A tryptophan sits in a loop of secondary thiamine-phosphate synthase, near a helical stretch that carries a phenylalanine, an arginine and a leucine. This patch is the target site for a nanobody of 113 residues. All structures here are predicted, and each effect comes from comparing computed interfaces, with nothing measured.

The target: MPQRTITIATRGQGLYEFTSEAEAMVRQAGLEEGLLTIFVRHTSCSLLIQENADPDVKHDLLTFFSRLVPPSSDPSMRWIVHTLEGPDDMPAHIKSALTAVSIGVPIGEGRLVLGTWQGLYLFEHRDQPHRREIVLHISP

The starting nanobody: QVQLQESGGGLVQPGGSLRLSCAASGTIFGLLAMGWYRQAPGKERELVASIILGRFIAYAESVEGRFTISRDNVKNTLYLQMNSLKPEDTAMYYCRDKISDSWGQGTQVTVSS

Modelled complex:
Amino acid sequence: MPQRTITIATRGQGLYEFTSEAEAMVRQAGLEEGLLTIFVRHTSCSLLIQENADPDVKHDLLTFFSRLVPPSSDPSMRWIVHTLEGPDDMPAHIKSALTAVSIGVPIGEGRLVLGTWQGLYLFEHRDQPHRREIVLHISP
Amino acid sequence: QVQLQESGGGLVQPGGSLRLSCAASGTIFGLLAMGWYRQAPGKERELVASIILGRFIAYAESVEGRFTISRDNVKNTLYLQMNSLKPEDTAMYYCRDKISDSWGQGTQVTVSS
């Protein structure tokens, strides 16, 4: 079955939509029904299916996670022992652990079965730019 | 919309105990990320204790072993059990909801012989 790795260039913490890339792959596969499996090959970013119409949703999600899991330099985070890779490294691992590293989306009528407002996002948790690999796999 | 109200402060002798309470309303998902802070006269406000997701607890070095932070999600209340109190613990104590960045008005703790 078709499998493809895509690379997303991130510019810091944020949500990076790849819905159109996933939809194009599903159209090219030509399956009427099946499953798209999406997998991130990293430990400091993750996946979300989330609203793609209002940018305030993305802003509020970023604010929420930054307040829940502040940098390791914050006094509330002194219980962290993994500190040598910068103040955003262990927080990024925690945020990844609280979210998804793999998601599945059904294929029906030759298309992803996404609701009108659902987008597929890479959730970057690190401050510096990264190149992130996402594996897309289609099965019947 | 988050409202925080501290109570349980007062005057206590050195070596004594107090239990502070923080009644919360309007918090998103209960008490996800909460903290107790204090400010002594002439000093900066400092973290005393924090609890994230009910499990990740941090204490200021000066209070570790003497203070215990806890929460009750049913009552939507944050607690600080303060044992073996010292004059250095004299301060206004504040409850904070870290998710909304909201603060209570504070409760005074005075440790004096």

Numbering is sequential along each chain, with no antibody scheme. The target's site consists of the helical Phe64, Arg67 and Leu68 and the loop residues Pro70, Pro75, Ser76, Met77, Arg78 and Trp79. Mutations are always in the nanobody, and the starting sequence is the best design so far until a mutant beats it.

The first mutant has serine in place of Leu32, leucine in place of Phe56 and tyrosine in place of Ile99. Leu32 (CDR1) rests on the target's Phe64, and Phe56 (CDR2) on Trp79. Ile99 (CDR3) lies against Phe64, Arg67 and Leu68, with a backbone hydrogen bond to Arg67. Do these mutations help or hurt predicted binding?

They hurt badly, leaving no reliable pose. Several hydrophobic contacts are disturbed at once, so the fault cannot be placed.

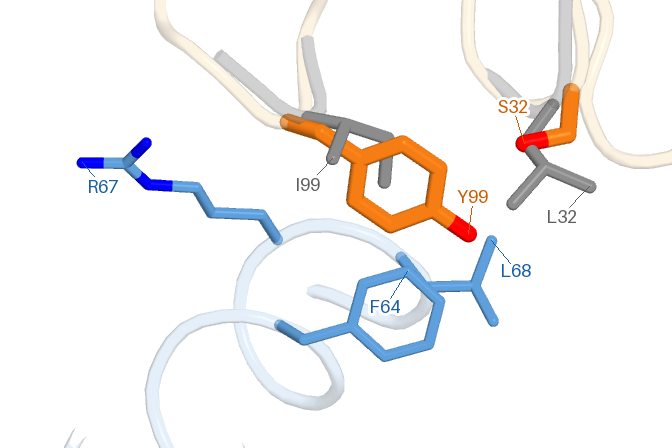
Tyr99 and Ser32 overlaid on the earlier pose near Phe64, Arg67 and Leu68, with old side chains gray, new ones orange and target residues blue. Only one of the repeated predictions is pictured each time, with dashes for its possible hydrogen bonds; a bond that most other predictions lack is treated as absent in the text.

Next, lysines stand in place of Ala33 (CDR1) and Ile57 (CDR2), which only graze the target's Leu68 and Trp79, respectively. Would swapping to this mutant improve our modelled hit?

No, it is a large setback, with no dependable pose. The added positive charge may be hard to accommodate in this sequence, but neither lysine is tested alone.

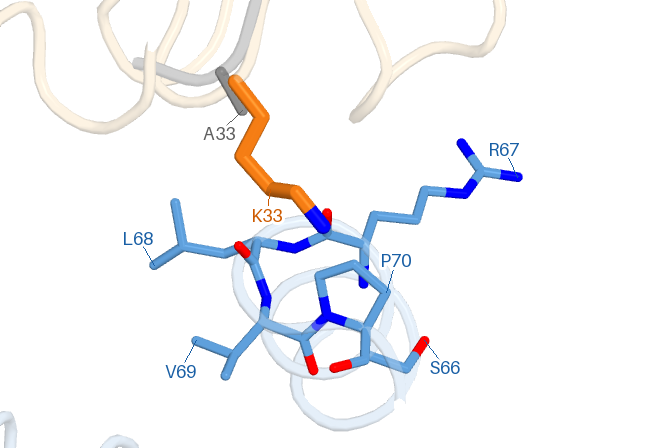
Lys33 overlaid on the earlier pose beside target residues Ser66 to Pro70.

Take phenylalanine in place of Leu32 and tyrosine in place of Phe56, the partners of the target's Phe64 and Trp79. Is predicted binding weaker or stronger?

Much weaker, most likely, and the nanobody cannot be placed with confidence. Both side chains grow, so crowding at either contact is plausible.

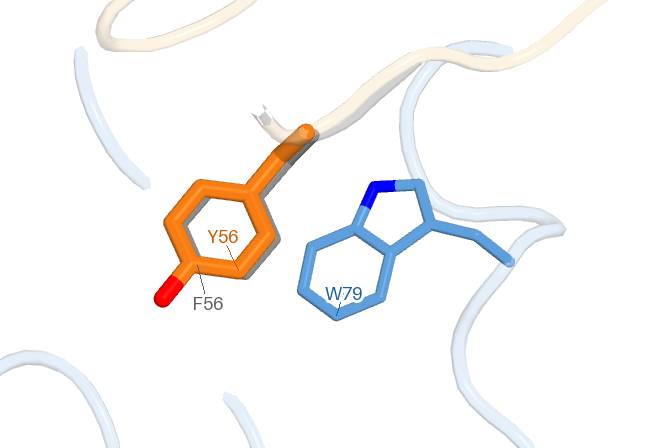
Tyr56 overlaid on the earlier pose by the target's Trp79.

Within CDR2, put methionine in place of Ile52 and glutamate in place of Ala58. Ile52 brushes the target's Leu68, Ser76 and Met77, while Ala58 sits against Ser76. Should this mutant bind better or worse in the model?

Far worse, with no convincing pose. A charged side chain may not fit where alanine's methyl meets the loop, though methionine could also be responsible.

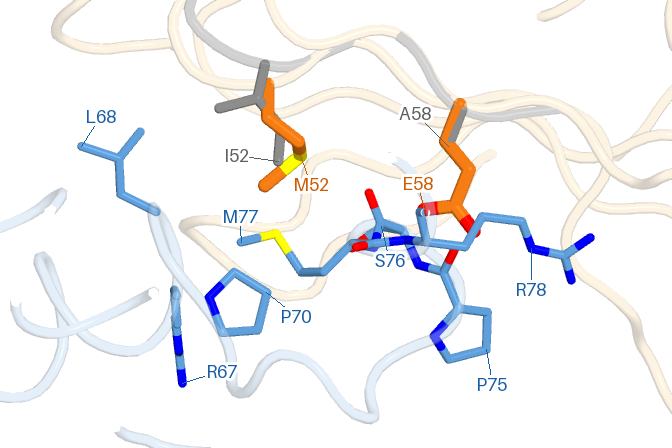
Glu58 and Met52 overlaid on the earlier pose, with the target's Leu68 and Pro75 to Arg78.

Another mutant has lysine in place of Ala33, leucine in place of Ile52 and serine in place of Ala58. The first two old residues skim the target's Leu68, and the last packs against Ser76. Does the combination help or hurt the prediction?

It hurts greatly. No trustworthy pose emerges, so contacts cannot tell us which mutation matters.

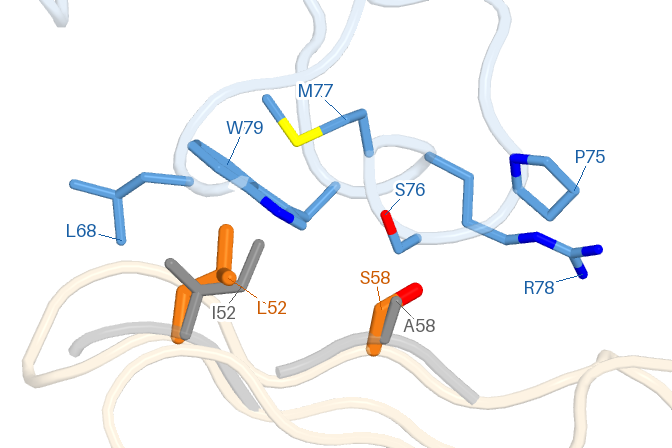
Ser58 and Leu52 overlaid on the earlier pose, with the target's Leu68 and Pro75 to Trp79.

Consider tyrosine in place of Phe29, a CDR1 residue lying on the target's Phe64, with leucine in place of Ala58, next to Ser76. Would this swap improve our predicted hit?

No, it is a major setback, and the pose is uncertain. Every replacement of Ala58 has now fared badly, hinting at limited room there, but each comes with other mutations.

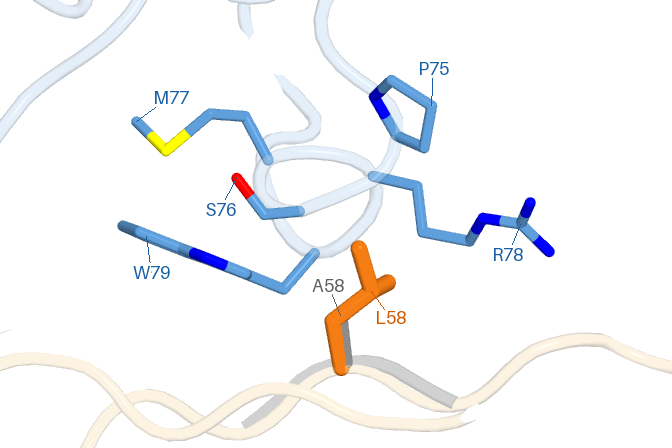
Leu58 overlaid on the earlier pose along the target's Pro75 to Trp79.

Now try only aspartate in place of Lys98, a CDR3 residue hydrogen-bonded to the target's Ser76. Is the mutant expected to bind more weakly or more strongly?

Far more weakly, with no settled pose. Aspartate is short and oppositely charged, so it probably gives up the bond to Ser76 with nothing to take its place.

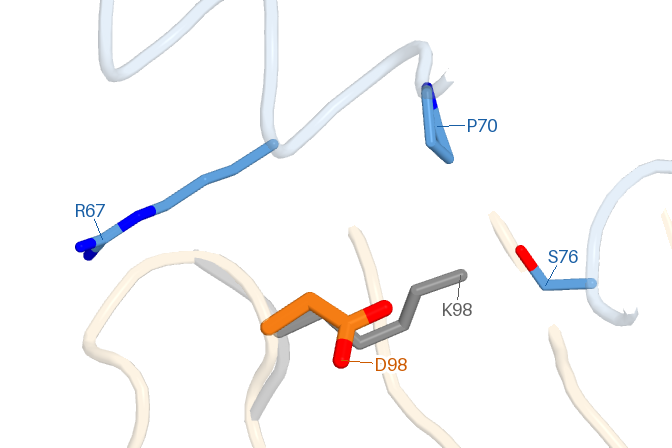
Asp98 overlaid on the earlier pose near the target's Arg67, Pro70 and Ser76.

Combine lysine in place of Ala33, phenylalanine in place of Lys98 and glutamate in place of Asp101 (CDR3). Ala33 grazes the target's Leu68, Lys98 bonds to Ser76, and Asp101 scarcely reaches Arg67. Is modelled binding better or worse?

Better, and this becomes the best design so far. Lys33 lies against Leu68 and hydrogen-bonds to Ser76 and to the backbone of Arg67 and Leu68. Glu101, a carbon longer than aspartate, packs against Arg67 and forms a salt bridge with it. Phe98 only brushes Arg67, while the nanobody's Ile52 gains contact with Trp79.

Both earlier mutants with Lys33 kept Lys98, so perhaps the two lysines compete for the space by Ser76. The gain still belongs to the three mutations together.

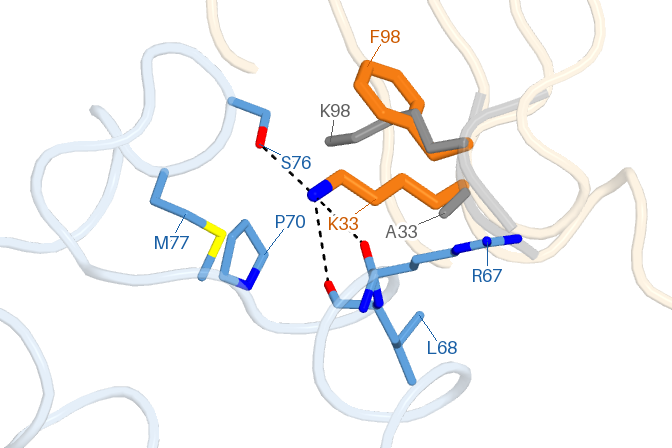
Lys33 and Phe98 with the target's Arg67, Leu68, Pro70, Ser76 and Met77.

On that background, put phenylalanine in place of Leu53 (CDR2) and leucine in place of Phe98. Leu53, originally against the target's Leu68, now has no lasting contact, and Phe98 just skims Arg67. Does this help or hurt predicted binding?

It helps, and both mutations carry forward. Phe53 packs against Leu68, while Leu98 remains marginal at Arg67. The nanobody's Leu32 also reaches Leu68, and Ile52 trades Trp79 for Leu68. A fuller hydrophobic cluster around that leucine is the likely benefit, though neither mutation is isolated.

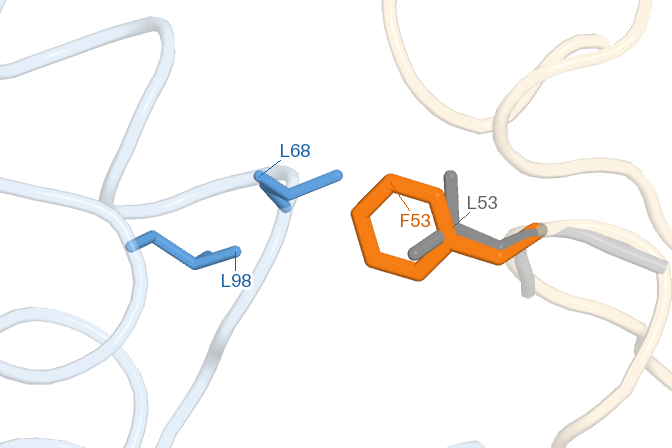
Phe53 with the target's Leu68 and the target's own Leu98.

Suppose we have asparagine in place of Phe29, tryptophan in place of Phe53 and aspartate in place of Ser100 (CDR3). The phenylalanines cover the target's Phe64 and Leu68, respectively, and Ser100 hardly meets Arg67. Would the swap improve our computed hit?

No, it is a severe setback without a credible pose. Asparagine removes an aromatic contact and tryptophan may crowd Leu68, but the aspartate cannot be cleared either.

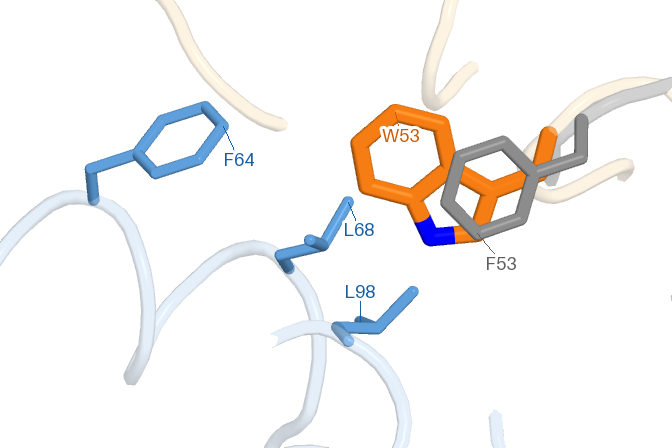
Trp53 overlaid on the earlier pose near the target's Phe64, Leu68 and Leu98.

Try just leucine in place of Ile52, which now leans on the target's Leu68. Is predicted binding weaker or stronger?

Stronger, most likely, so Leu52 joins the best design so far. It still packs against Leu68, and the contacts alone do not explain the gain. Moving the branch one carbon farther from the backbone may give a better fit. This mutation appeared earlier in a poorly performing combination, which shows how little such a result says about each member.

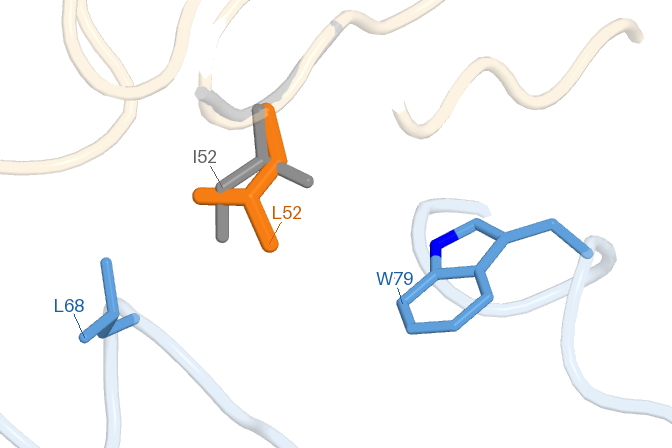
Leu52 with the target's Leu68 and Trp79.

Next come leucine in place of Phe53, serine in place of Leu98 and aspartate in place of Glu101. Phe53 covers the target's Leu68, Leu98 grazes Arg67, and Glu101 forms the salt bridge to Arg67. Does the model expect better or worse binding?

Much worse. Leu53 has no consistent contact, and Ser98 and Asp101 barely reach Arg67, so the salt bridge is gone. Phe29 also leaves Phe64, and Lys33 loses its bond to the backbone of Arg67. The shorter side chains seem to fall short of their partners and loosen neighboring contacts.

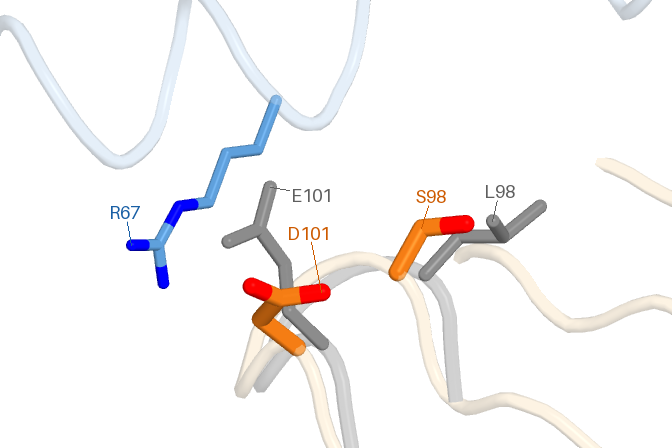
Asp101 and Ser98 beside the target's Arg67.

Put glycine in place of Lys33, threonine in place of Leu98 and aspartate in place of Glu101. Lys33 links the target's Arg67, Leu68 and Ser76, Leu98 skims Arg67, and Glu101 pairs with its charge. Do these mutations help or hurt in the prediction?

They hurt heavily, and no firm pose remains. Glycine cannot supply lysine's side-chain bonds and aspartate probably misses Arg67, so the main polar anchors likely go together.

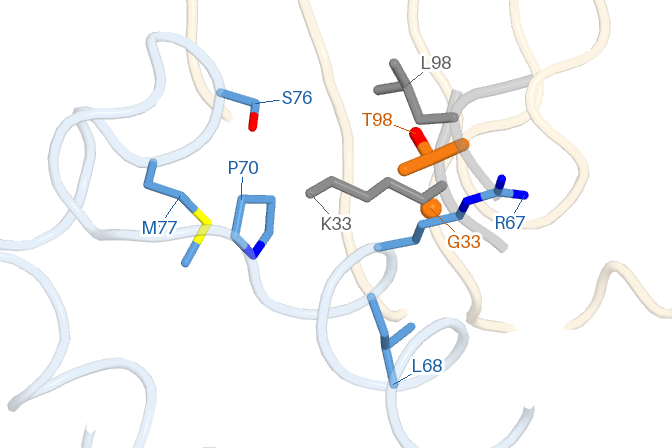
Gly33 and Thr98 with the target's Arg67, Leu68, Pro70, Ser76 and Met77.

Another mutant has leucine in place of Phe56, which rests on the target's Trp79, and tyrosine in place of Leu98, at the fringe of Arg67. Would switching improve our modelled hit?

No, it is a big setback. Leu56 still meets Trp79, Tyr98 packs against Ser76, and the nanobody's Ile99 gains packing on Arg67. However, Lys33 loses its bond to the backbone of Arg67, and the nanobody's Ser50 leaves Ser76. Tyrosine may intrude on the space around Lys33, or leucine may cover Trp79 less well than a ring.

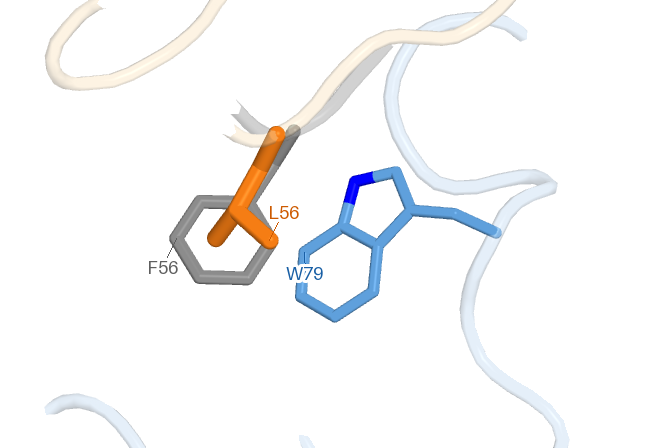
Leu56 beside the target's Trp79.

Take phenylalanine in place of Leu52, which lies against the target's Leu68. Should predicted binding be weaker or stronger?

Much weaker, most likely. Phe52 still touches Leu68, so no lost contact explains it. The rigid ring is probably too bulky for this spot.

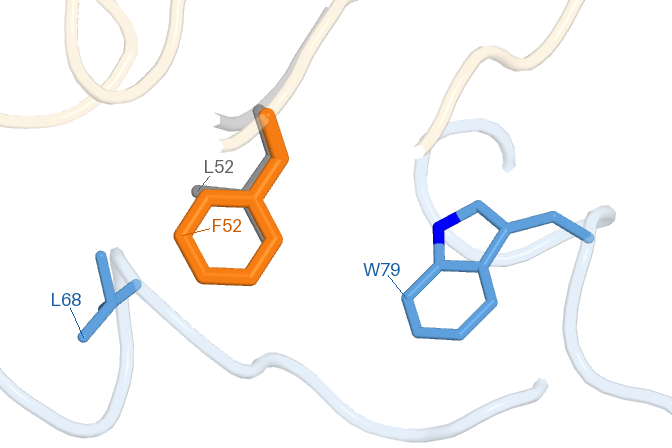
Phe52 with the target's Leu68 and Trp79.

At the same contact with Leu68, try valine in place of Leu52. Is computed binding better or worse?

Worse, though by less than with phenylalanine. Val52 only grazes Leu68, suggesting that it is too short. With isoleucine also trailing leucine, both size and shape appear to matter here.

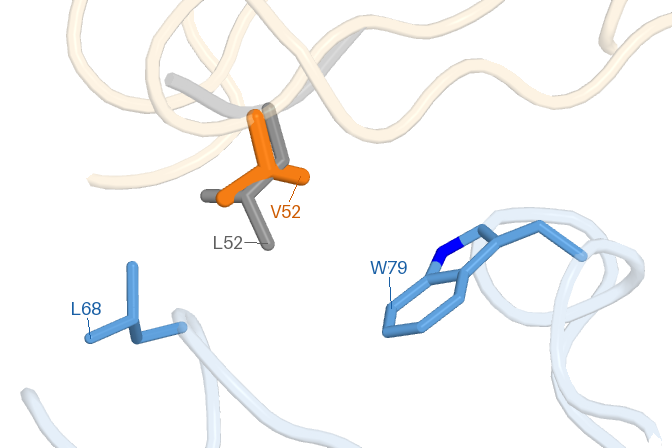
Val52 with the target's Leu68 and Trp79.

Consider phenylalanine in place of Leu32, arginine in place of Lys33 and alanine in place of Tyr59 (CDR2). Leu32 packs against the target's Phe64 and Leu68, Lys33 bonds to Arg67, Leu68 and Ser76, and Tyr59 makes a backbone hydrogen bond to Arg78. Do the mutations help or hurt predicted binding?

They hurt a great deal. Phe32 holds no stable contact. Arg33 keeps the bonds to Ser76 and the backbone of Arg67 and packs against Leu68 and Pro70, but loses the bond to Leu68's backbone. Ala59 retains the bond to Arg78, which needs no side chain, and Ile99 gains packing on Arg67. The losses at positions 32 and 33 are plausible causes, though removing the tyrosine ring may also matter.

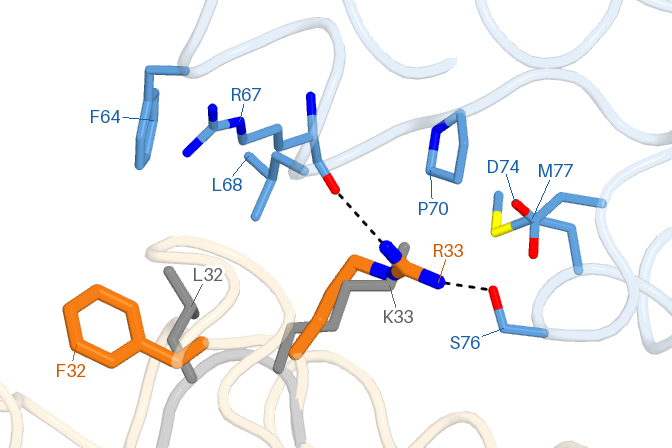
Arg33 and Phe32 with target residues including Phe64, Arg67, Leu68, Pro70 and Ser76.

The best design overall has Lys33, Leu52, Phe53, Leu98 and Glu101. It is predicted to bind far better than the start, with moderate confidence in its interface.

Its sequence: QVQLQESGGGLVQPGGSLRLSCAASGTIFGLLKMGWYRQAPGKERELVASILFGRFIAYAESVEGRFTISRDNVKNTLYLQMNSLKPEDTAMYYCRDLISESWGQGTQVTVSS

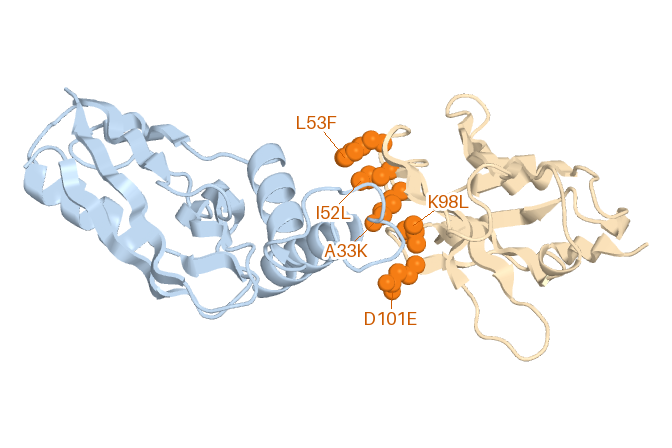
The final complex, with the target pale blue, the nanobody pale orange and side chains that differ from the start as orange spheres.

The predictions favor a fitted hydrophobic cover for the target's Phe64 and Leu68, supplied by the nanobody's Phe29, Leu32, Leu52, Phe53 and Ile99. Leucine at position 52 has the clearest support, since it beats isoleucine, valine and phenylalanine in single changes. They also favor long charged side chains: lysine at 33 to join the helix backbone to Ser76, and glutamate at 101 to reach Arg67, with leucine at 98 alongside. Against the target's loop, the favored design keeps Phe56 on Trp79, framework Leu47 on Pro75 and Ser76, the small Ser50 and Ala58 on Ser76, and the backbone of Tyr59 bonded to Arg78.

The predictions disfavor a ring or a short side chain at 52 and, in the starting background, aspartate at 98. On weaker evidence from combined mutations, they also argue against lysines at both 33 and 98, a ring at 32, anything larger than alanine at 58, and shorter side chains at 33, 53 or 101.